Mutations in an antibody Fv against the carrier domain of Candida glabrata L-2-aminoadipate reductase large subunit

Target sequence: SEFNQQEREIRDLWLECLPTKPTSISPEDSFFDLGGHSILATKMIFTVKKQLNVELPLGTIFKYPTIKAFAAEVSRLK

Starting Fv sequence: VH: EVKLVESGGGLVAPGGSLKLSCAASGFTISKNYLSWVRQTPEKRLEWVAYILDDDTFTYYPDTVKGRFTISRDNAKNTLYLQMSSLKSEDTAIYYCIRDKGYFDYWGQGTTLTVSS VL: DVLMTQTPLSLPVSLGDQASISCRSSQTLRYTKNNNALEWYLQKPGQSPKLLIYRATNRFSGVPDRFSGSGSGTDFTLKISRVEAEDLGVYYCFQLYSINPTFGGGTKLEIK

Backbone model:
Amino acid sequence: SEFNQQEREIRDLWLECLPTKPTSISPEDSFFDLGGHSILATKMIFTVKKQLNVELPLGTIFKYPTIKAFAAEVSRLK
Amino acid sequence: EVKLVESGGGLVAPGGSLKLSCAASGFTISKNYLSWVRQTPEKRLEWVAYILDDDTFTYYPDTVKGRFTISRDNAKNTLYLQMSSLKSEDTAIYYCIRDKGYFDYWGQGTTLTVSS
Amino acid sequence: DVLMTQTPLSLPVSLGDQASISCRSSQTLRYTKNNNALEWYLQKPGQSPKLLIYRATNRFSGVPDRFSGSGSGTDFTLKISRVEAEDLGVYYCFQLYSINPTFGGGTKLEIK
């Protein structure tokens, strides 16, 4: 699957936060299906603020759980 | 192969302090997420601390927040739980645990008794 | 905080029986269709808890296939198709959905 630029940035951020690296990853993959949970999401949200200068409430990952959906929301708020 | 061994438990008076250790082998703690869970004399399990691979991300329930501190020493491959202002309700077996998206390995536990 | 309620508190069985243990949460544990943040543990006498089931339905490595987990949302079940002596002990459910993870109160599986 092809990733756009924002999706690649989100993919790389999620891989830093996930406890196990998946063998393959696509824009349609969910943070939670890749091994995420609420505590890891707090690190992920902090990292998005720090690296991409976008502040998001923790609930964002529950509403937009895929790389594609999450990246679109990050792009919208830039 | 993965092994977690807790130590440092004992008998402490109320208001006292104690530091628990958890020696890890078969993996490096620096790249892992870790937790402490305790088991009360009534056999209830309670989560008490969580640490991510960046030591600045630590989490605690309100029951222990401000009194307990989770930390690690990557050179010694050892996780710690510093406990202060201890209360009788802190009496428990304390387990250290590895998080891989679920809690996959638990240590054998070390016992803290808080009694006068 | 998410309250986890297990029933029954004690489950007397004969060896070879099917056993069924219920865990109910005060709010949904469903992240996605395939991920309910619910784990099952067995604590045998004198031992630490051991993981049996993660994400409500997945058996952890080395866990016999007589153990199965089911359920979604707020209602979850652990089944043991044919109870063996090594299955006796206390079973706990656990949620890692909230940032304050919590355990059920336990279900003791014991001989009649």
């Amino acid at each position: 699957s092809e990733f756009n630029q924002q999706e690649r940035e989100i993919r790389d951020l999620w891989l830093e936060c996930l406890p196990t690296k998946p063998t393959s990853i696509s824009p349609e993959d969910s943070f939670f299906d890749l091994g995420g949970h609420s505590i890891l999401a707090t690190k992920m949200i902090f990292t998005v603020k720090k690296q991409l200068n976008v502040e998001l409430p923790l609930g964002t990952i529950f509403k937009y759980p895929t790389i594609k959906a999450f990246a679109a929301e990050v792009s919208r708020l830039k | 192969e993965v092994k977690l061994v807790e130590s440092g438990g004992g008998l402490v008076a109320p208001g006292g302090s104690l530091k628990l250790s958890c020696a890890a082998s078969g993996f490096t703690i620096s790249k892992n997420y870790l937790s402490w869970v305790r088991q009360t004399p009534e056999k209830r399990l309670e989560w008490v601390a969580y640490i991510l691979d960046d030591d600045t991300f630590t989490y605690y329930p309100d029951t222990v927040k401000g009194r307990f501190t989770i930390s690690r020493d990557n050179a010694k491959n050892t996780l710690y739980l510093q406990m202060s202002s201890l209360k009788s309700e802190d009496t428990a077996i304390y387990y250290c645990i590895r998080d891989k998206g679920y809690f996959d390995y638990w240590g054998q536990g070390t016992t803290l008794t808080v009694s006068s | 905080d998410v309250l986890m309620t297990q029933t029954p508190l004690s489950l007397p069985v004969s060896l070879g029986d099917q056993a069924s243990i219920s865990c109910r949460s005060s709010q949904t544990l469903r992240y996605t269709k395939n991920n309910n943040a619910l784990e099952w543990y067995l604590q045998k006498p004198g031992q630490s808890p051991k993981l049996l089931i993660y994400r409500a339905t997945n058996r952890f490595s080395g866990v016999p296939d007589r153990f199965s987990g089911s359920g979604s949302g707020t209602d979850f079940t652990l089944k043991i198709s044919r109870v063996e002596a090594e299955d006796l002990g206390v079973y706990y459910c656990f949620q890692l959905y909230s940032i304050n993870p919590t355990f059920g109160g336990g279900t003791k599986l014991e001989i009649k």

The site on the carrier domain centred on target His37, Ser38, Ile39 and Leu40. In the starting design, heavy-chain loops met Ile39, Leu40, Lys43 and the region around Cys17 and Pro19. Light-chain loops met Phe32, Asp33, Ser38 and Phe62, and both chains reached His37 and Ile39.

Every structure and binding outcome described here was computed, not measured. Residues are numbered sequentially along each chain, not by an antibody scheme. Each variant was made from and compared with the parent sequence, meaning the best design up to that point. Residues without a heavy-chain or light-chain label belong to the target.

1. Light-chain variant L96A was predicted to be affinity-lowering. Light-chain Leu96, in CDR-L3, had packed against His37, and with alanine there the complex could not be modelled reliably. A lone methyl group probably gave the histidine ring too little support. The mutation was dropped.

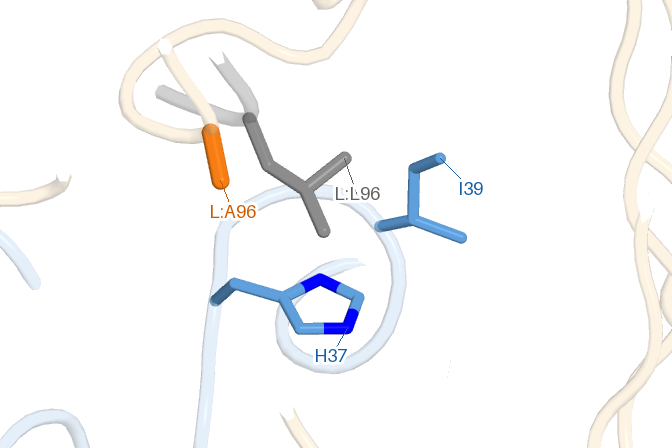
Light-chain L96A near target His37 and Ile39, with the old side chain in gray, the new one in orange and target residues in blue. The close-ups each come from a single predicted structure, whose polar contacts are dashed; a bond that most other predictions lack is treated as absent in the text.

2. The light-chain T32S variant's predicted binding paralleled that of the parent sequence. Serine kept the hydroxyl and its hydrogen bond from CDR-L1 to Asp33, but lost threonine's packing on Phe32. The methyl group apparently added little, and the parent sequence stayed.

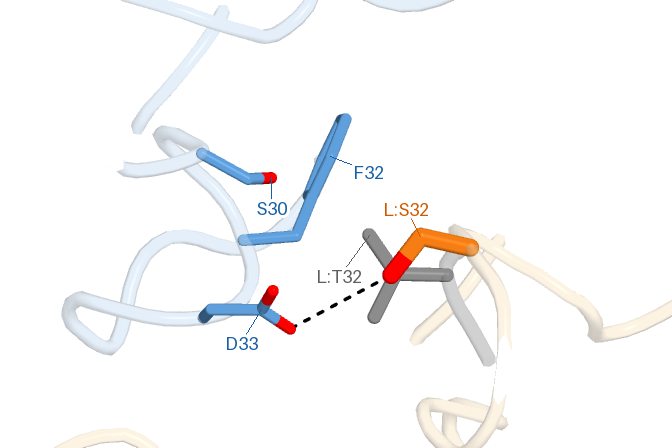
Light-chain T32S beside target Ser30, Phe32 and Asp33.

3. Computed affinity following heavy-chain F57Y with light-chain Y31T and L96R turned out far lower. No dependable pose emerged. Heavy-chain Phe57 had lain against Lys43 and Phe46, while light-chain Tyr31 had covered Phe32, His37 and Phe62 and hydrogen-bonded to Ser38. Losing that ring, or placing a charged arginine by His37, could have been costly, but the effects were not separable. None was kept.

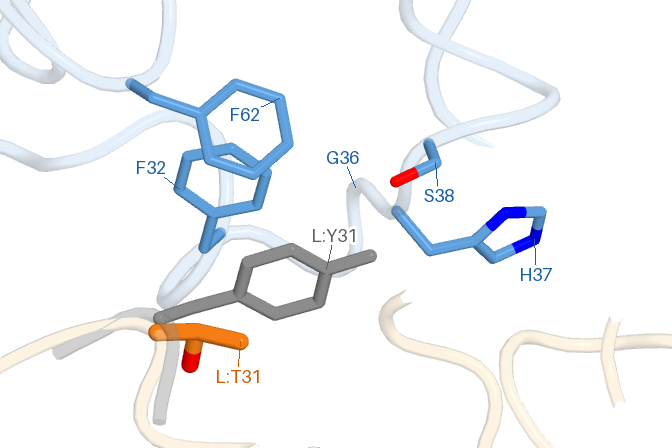
Light-chain Y31T, laid onto the earlier design's pose, among target Phe32, His37, Ser38 and Phe62.

4. Heavy-chain variant Y33W was modelled as affinity-preserving. In CDR-H1, tryptophan gave up tyrosine's hydrogen bond to the Cys17 backbone, retained packing on Cys17, Pro19 and Leu40, and added Leu18. Broader nonpolar contact may have offset the lost bond. Tyrosine was retained.

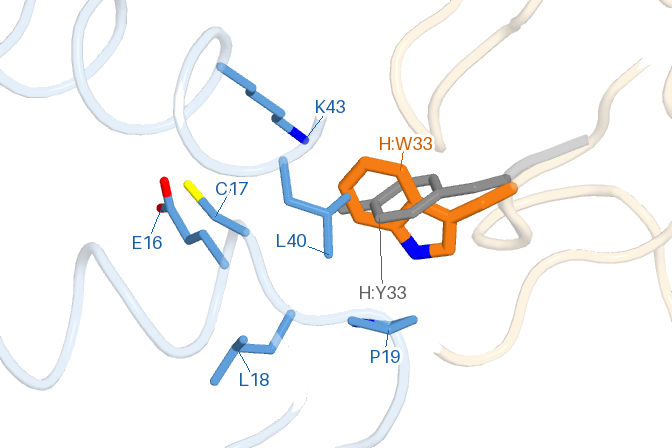
Heavy-chain Y33W near target Cys17, Leu18, Pro19 and Leu40.

5. With light-chain Y97W, S98R and P101G, predicted binding matched that of the parent sequence. Light-chain Trp97 still lay against Phe62, and light-chain Arg98 joined it there and took over the backbone hydrogen bond to Ser38. Light-chain Gly101 lost proline's contact with Ile39. Gains and losses in CDR-L3 seemed to cancel, and the set was not adopted.

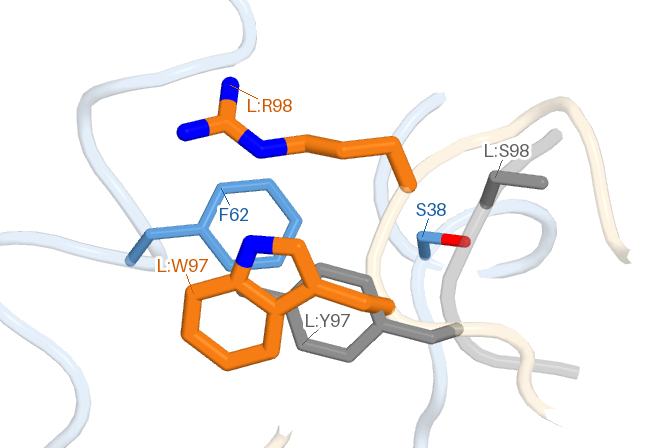
Light-chain Y97W and S98R beside target Ser38 and Phe62.

6. Predicted affinity following heavy-chain L52F turned out far higher. Leucine at this CDR-H2 position had packed only on Lys43, whereas phenylalanine also reached Ile39 and Leu40. The broad ring probably covered this nonpolar helix face more fully. That seemed to outweigh the loss of heavy-chain Tyr33 packing on Cys17 and of the heavy-chain Tyr59 hydrogen bond to Thr42. This variant became the parent sequence.

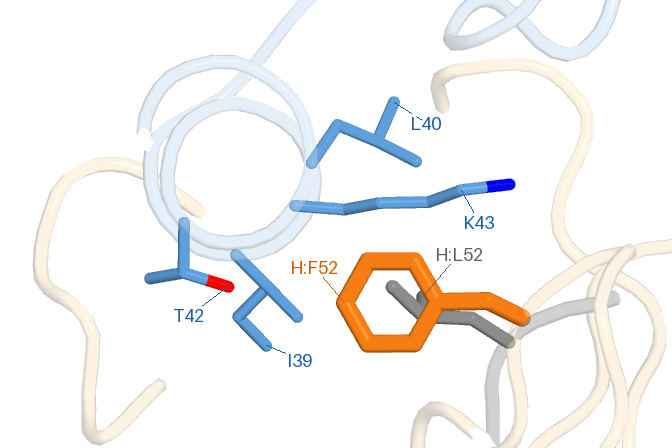
Heavy-chain L52F against target Ile39, Leu40, Thr42 and Lys43.

7. Light-chain variant P101L was predicted to be strongly affinity-lowering. Leucine packed on Ile39 as proline had, but Ser38 lost hydrogen bonds from light-chain Tyr31 and the light-chain Tyr97 backbone. Replacing the rigid proline may have unsettled the loops in this background, although new heavy-chain contacts with Cys17, Ile39 and Thr42 left the size of the drop unexplained. The parent sequence stayed.

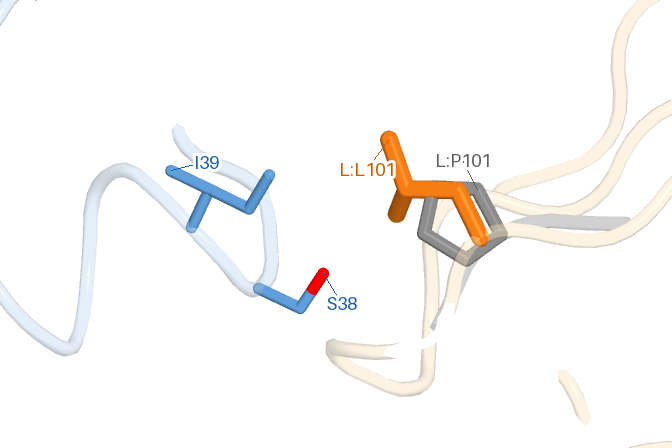
Light-chain P101L near target Ser38 and Ile39.

8. The variant with heavy-chain D53N and light-chain T32S and L96T fell far below the parent sequence in modelled binding. Neutral heavy-chain Asn53 reduced a salt bridge with Lys43 to a hydrogen bond, and light-chain Ser32 only grazed Asp33. Light-chain Thr96 kept the His37 contact and bonded to Ser38 through its backbone, while light-chain Tyr31 lost its hold on both. The missing charge was one plausible cause among several. All were discarded.

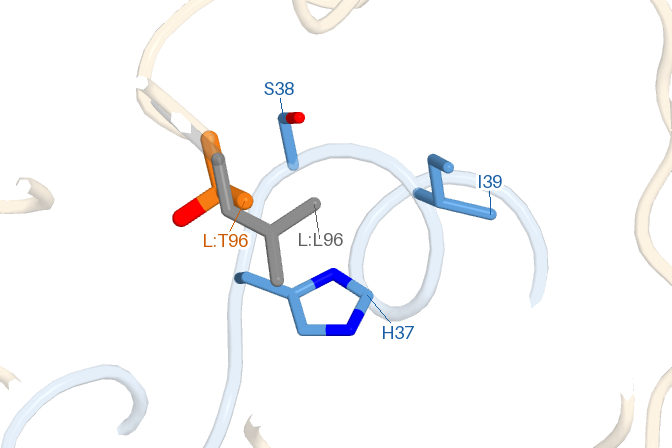
Light-chain L96T beside target His37, Ser38 and Ile39.

9. Computed affinity following heavy-chain D54P turned out lower. The aspartate had only brushed Lys43, and proline made no lasting target contact. However, neighbouring heavy-chain Asp53 lost its salt bridge to Lys43, and heavy-chain Tyr59 left Ile39. Proline restricts the backbone and may have reshaped CDR-H2, so even a peripheral position mattered. It was not kept.

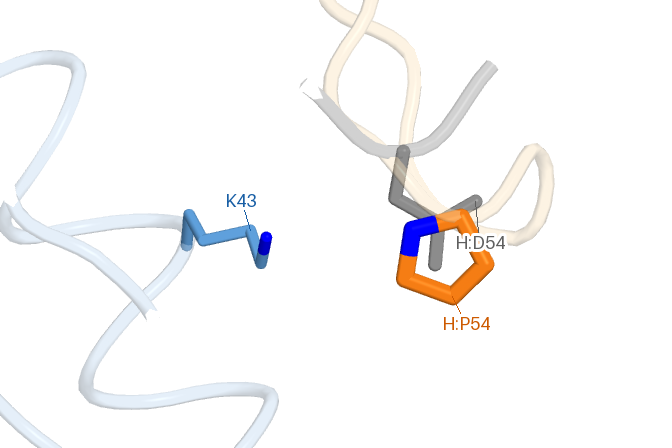
Heavy-chain D54P near target Lys43.

10. The heavy-chain variant combining Y33L, Y50N and F57Y was predicted to be strongly affinity-lowering. The pose shifted. Heavy-chain Leu33 met Ile39 in place of the surface around Pro19 and Leu40, and could not make tyrosine's hydrogen bonds to the Glu16 and Cys17 backbone. Heavy-chain Asn50 hardly reached Ile39, and heavy-chain Tyr57 moved from Lys43 toward Lys49. Removing the rings at heavy-chain positions 33 and 50 probably loosened the fit. The set was rejected.

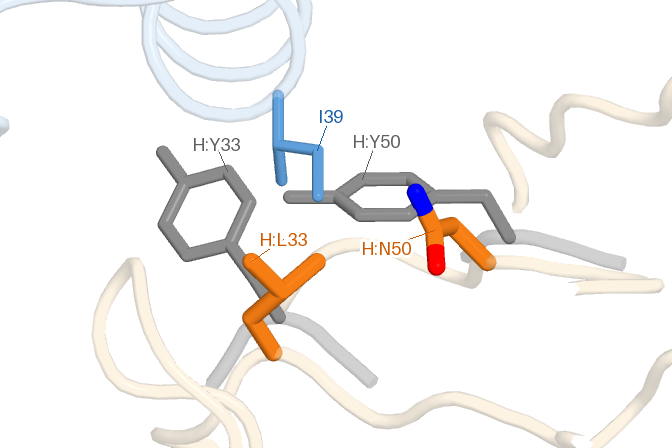
Heavy-chain Y33L and Y50N near target Ile39, with the old binder laid onto the new pose.

11. With heavy-chain Y50G and D54S and light-chain R55Q, predicted binding badly underperformed the parent sequence. Glycine removed the heavy-chain Tyr50 ring that had packed on His37 and Ile39. The other mutations replaced residues that had only skimmed the target, so the vacated space was the likeliest cause, though it was not tested alone. Nothing was carried forward.

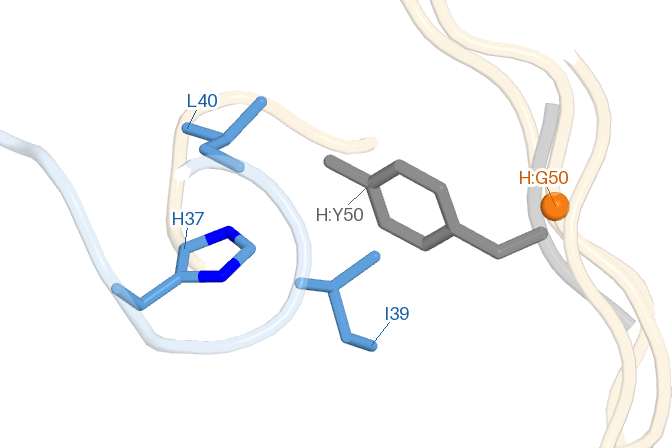
Heavy-chain Y50G near target His37, Ile39 and Leu40.

12. Predicted affinity following heavy-chain F57D with light-chain Y31F and P101L turned out higher. Heavy-chain Asp57 traded packing on Lys43 and Phe46 for a salt bridge to Lys43, and heavy-chain Asp54 now paired with Lys50. Light-chain Phe31 kept its packing on Phe32, His37 and Phe62 without tyrosine's hydrogen bonds to Ser38. Light-chain Leu101 rested on Ile39.

Better charge pairing may have helped, but no mutation could be credited individually. Light-chain P101L had been harmful alone, so its effect was either outweighed or dependent on the accompanying changes. All three entered the parent sequence.

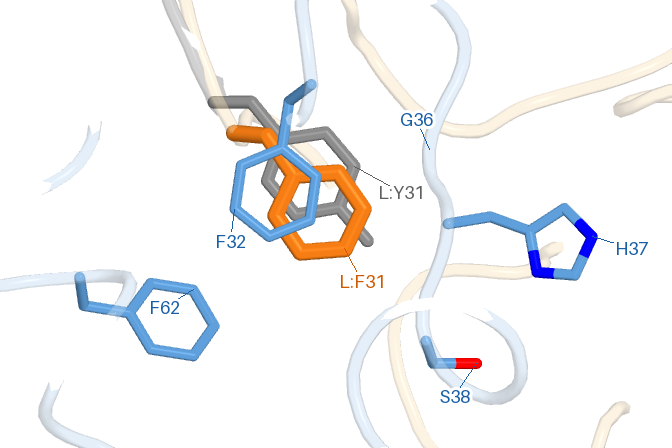
Light-chain Y31F among target Phe32, Gly36, His37, Ser38 and Phe62.

13. The variant with heavy-chain Y50R and light-chain T32S and N35Y was computed to be strongly affinity-lowering. Its placement on the target was uncertain. Arginine put a charge where tyrosine had packed on Ile39, and a bulky ring replaced light-chain Asn35, whose amide had bonded to the backbone of Phe32 and Gly36. Either seemed a likelier cause than T32S, which had been neutral alone in the starting design. None was retained.

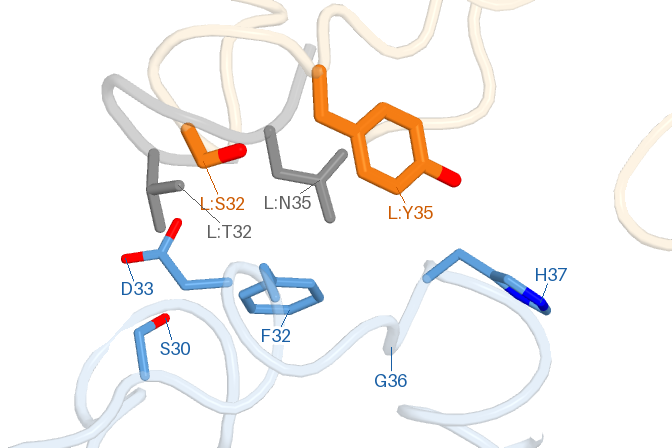
Light-chain N35Y and T32S near target Phe32, Asp33, Gly36 and His37.

14. The light-chain N34G, Y97F and N100P variant underperformed the parent sequence in predicted binding. Local changes were small: light-chain Phe97 still packed on Phe62, and the replaced asparagines had made little or no contact. Farther away, heavy-chain Asp53 and Asp54 lost their salt bridges to Lys43 and Lys50. Glycine and proline may have altered loop shape and thus the seating of the Fv. The parent sequence stayed.

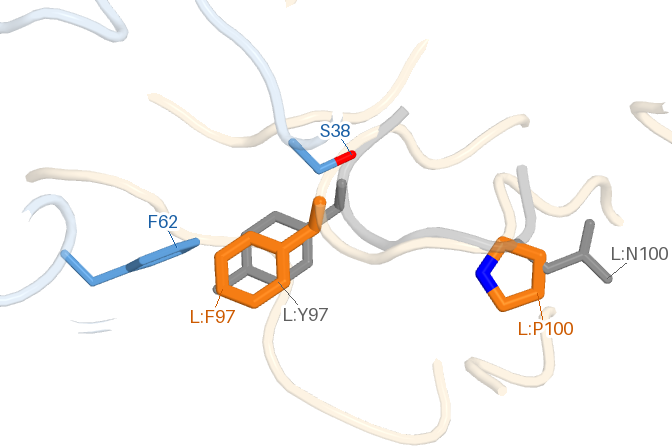
Light-chain Y97F and N100P near target Ser38 and Phe62.

15. Modelled affinity following heavy-chain D57E and Y59W with light-chain I99V turned out essentially unchanged. Heavy-chain Glu57 packed on Phe46 instead of pairing with Lys43, while heavy-chain Asp54 switched from Lys50 to Lys43, perhaps compensating. Heavy-chain Trp59 kept Thr42 but lost Ile39, and light-chain Val99 preserved packing on Ser38 and Ile39. The set was not adopted.

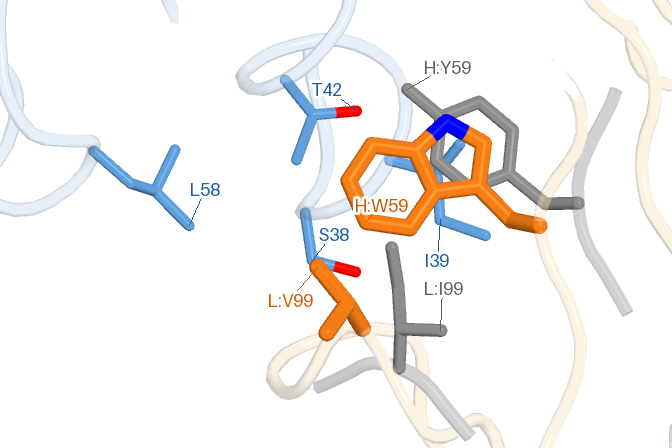
Light-chain I99V and heavy-chain Y59W near target Ser38, Ile39, Thr42 and Leu58.

16. The light-chain variant combining F31Y, S98W and I99P was predicted to be strongly affinity-lowering. Light-chain Tyr31 regained a hydrogen bond to the Ser38 backbone, and light-chain Trp98 added no real contact. Light-chain Pro99 lost isoleucine's packing on Ser38 and Ile39, and the heavy-chain Asp54 bridge to Lys50 disappeared. Since tyrosine had served in earlier parent sequences, the CDR-L3 changes were the more probable cause. All were dropped.

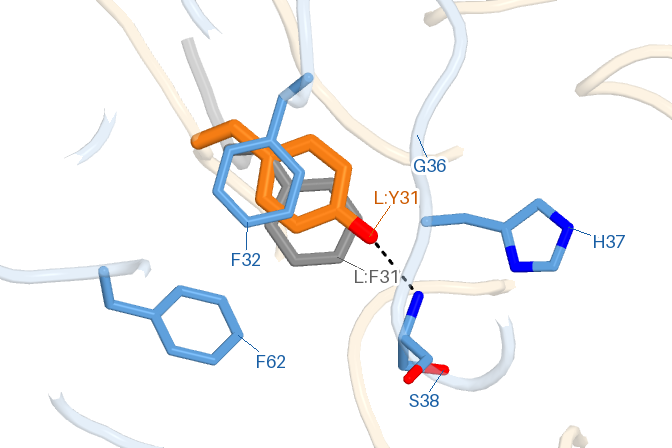
Light-chain F31Y among target Phe32, His37, Ser38 and Phe62.

17. With heavy-chain D99N and light-chain N35M and L101V, computed binding fell far short of the parent sequence. Heavy-chain Asn99, in CDR-H3, lost aspartate's hydrogen bond to His37. Light-chain Met35 packed on Phe32 but lacked the amide that had bonded to the target backbone. Light-chain Val101 still met Ile39, while heavy-chain Tyr33 came away from Cys17 and Pro19. The lost polar anchors probably contributed, and the set was rejected.

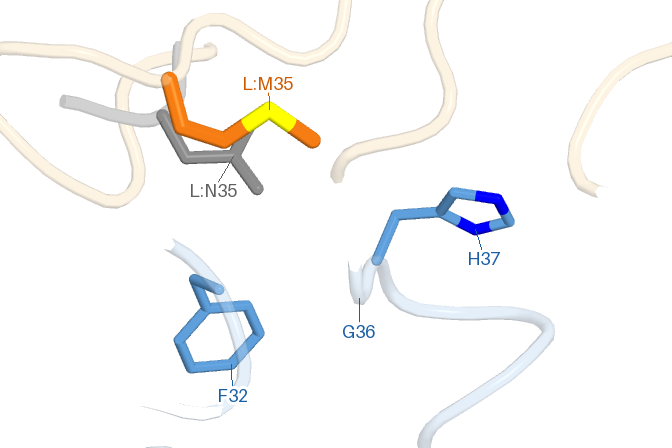
Light-chain N35M beside target Phe32, Gly36 and His37.

The best design overall was variant 12, carrying heavy-chain L52F and F57D and light-chain Y31F and P101L. It was predicted to bind far better than the starting design, with moderate confidence in the modelled interface.

Final Fv sequence: VH: EVKLVESGGGLVAPGGSLKLSCAASGFTISKNYLSWVRQTPEKRLEWVAYIFDDDTDTYYPDTVKGRFTISRDNAKNTLYLQMSSLKSEDTAIYYCIRDKGYFDYWGQGTTLTVSS VL: DVLMTQTPLSLPVSLGDQASISCRSSQTLRFTKNNNALEWYLQKPGQSPKLLIYRATNRFSGVPDRFSGSGSGTDFTLKISRVEAEDLGVYYCFQLYSINLTFGGGTKLEIK

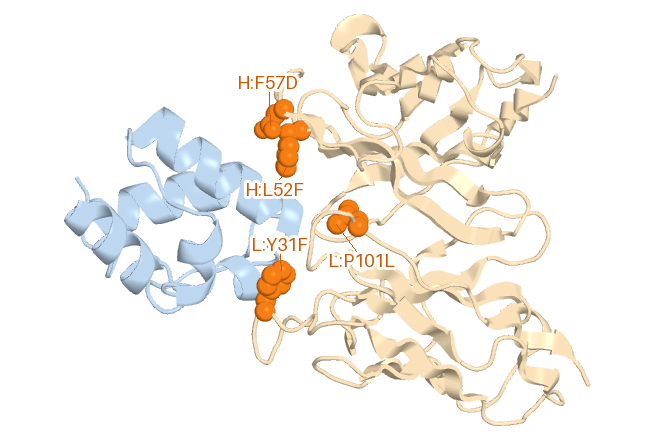
The whole final complex, with the target in pale blue, the binder in pale orange and side chains that differ from the start as orange spheres.

For this target, the predictions favored aromatic cover over Ile39, Leu40 and Lys43. Phenylalanine at heavy-chain position 52 was the only gain traced to a single mutation, and it sat alongside heavy-chain Tyr50 and a tyrosine or tryptophan at heavy-chain position 33. Around Phe32, His37 and Phe62, they favored rings at light-chain positions 31 and 97 and leucine at light-chain position 96, with a branched nonpolar residue at light-chain position 99 against Ser38 and Ile39.

The preferred polar partners were acidic residues at heavy-chain positions 53, 54 and 57 facing Lys43 and Lys50, heavy-chain Asp99 at His37, light-chain Asn35 at the backbone of Phe32 and Gly36, and a small hydroxyl side chain at light-chain position 32 for Asp33. Most of this evidence came from combined mutations and was less certain.

The predictions disfavored shrinking light-chain Leu96, replacing the central rings with small or charged residues, removing polar anchors and introducing new prolines into CDR-H2 or CDR-L3. Leucine at light-chain position 101 was favored only in combination, and was best avoided as a lone change.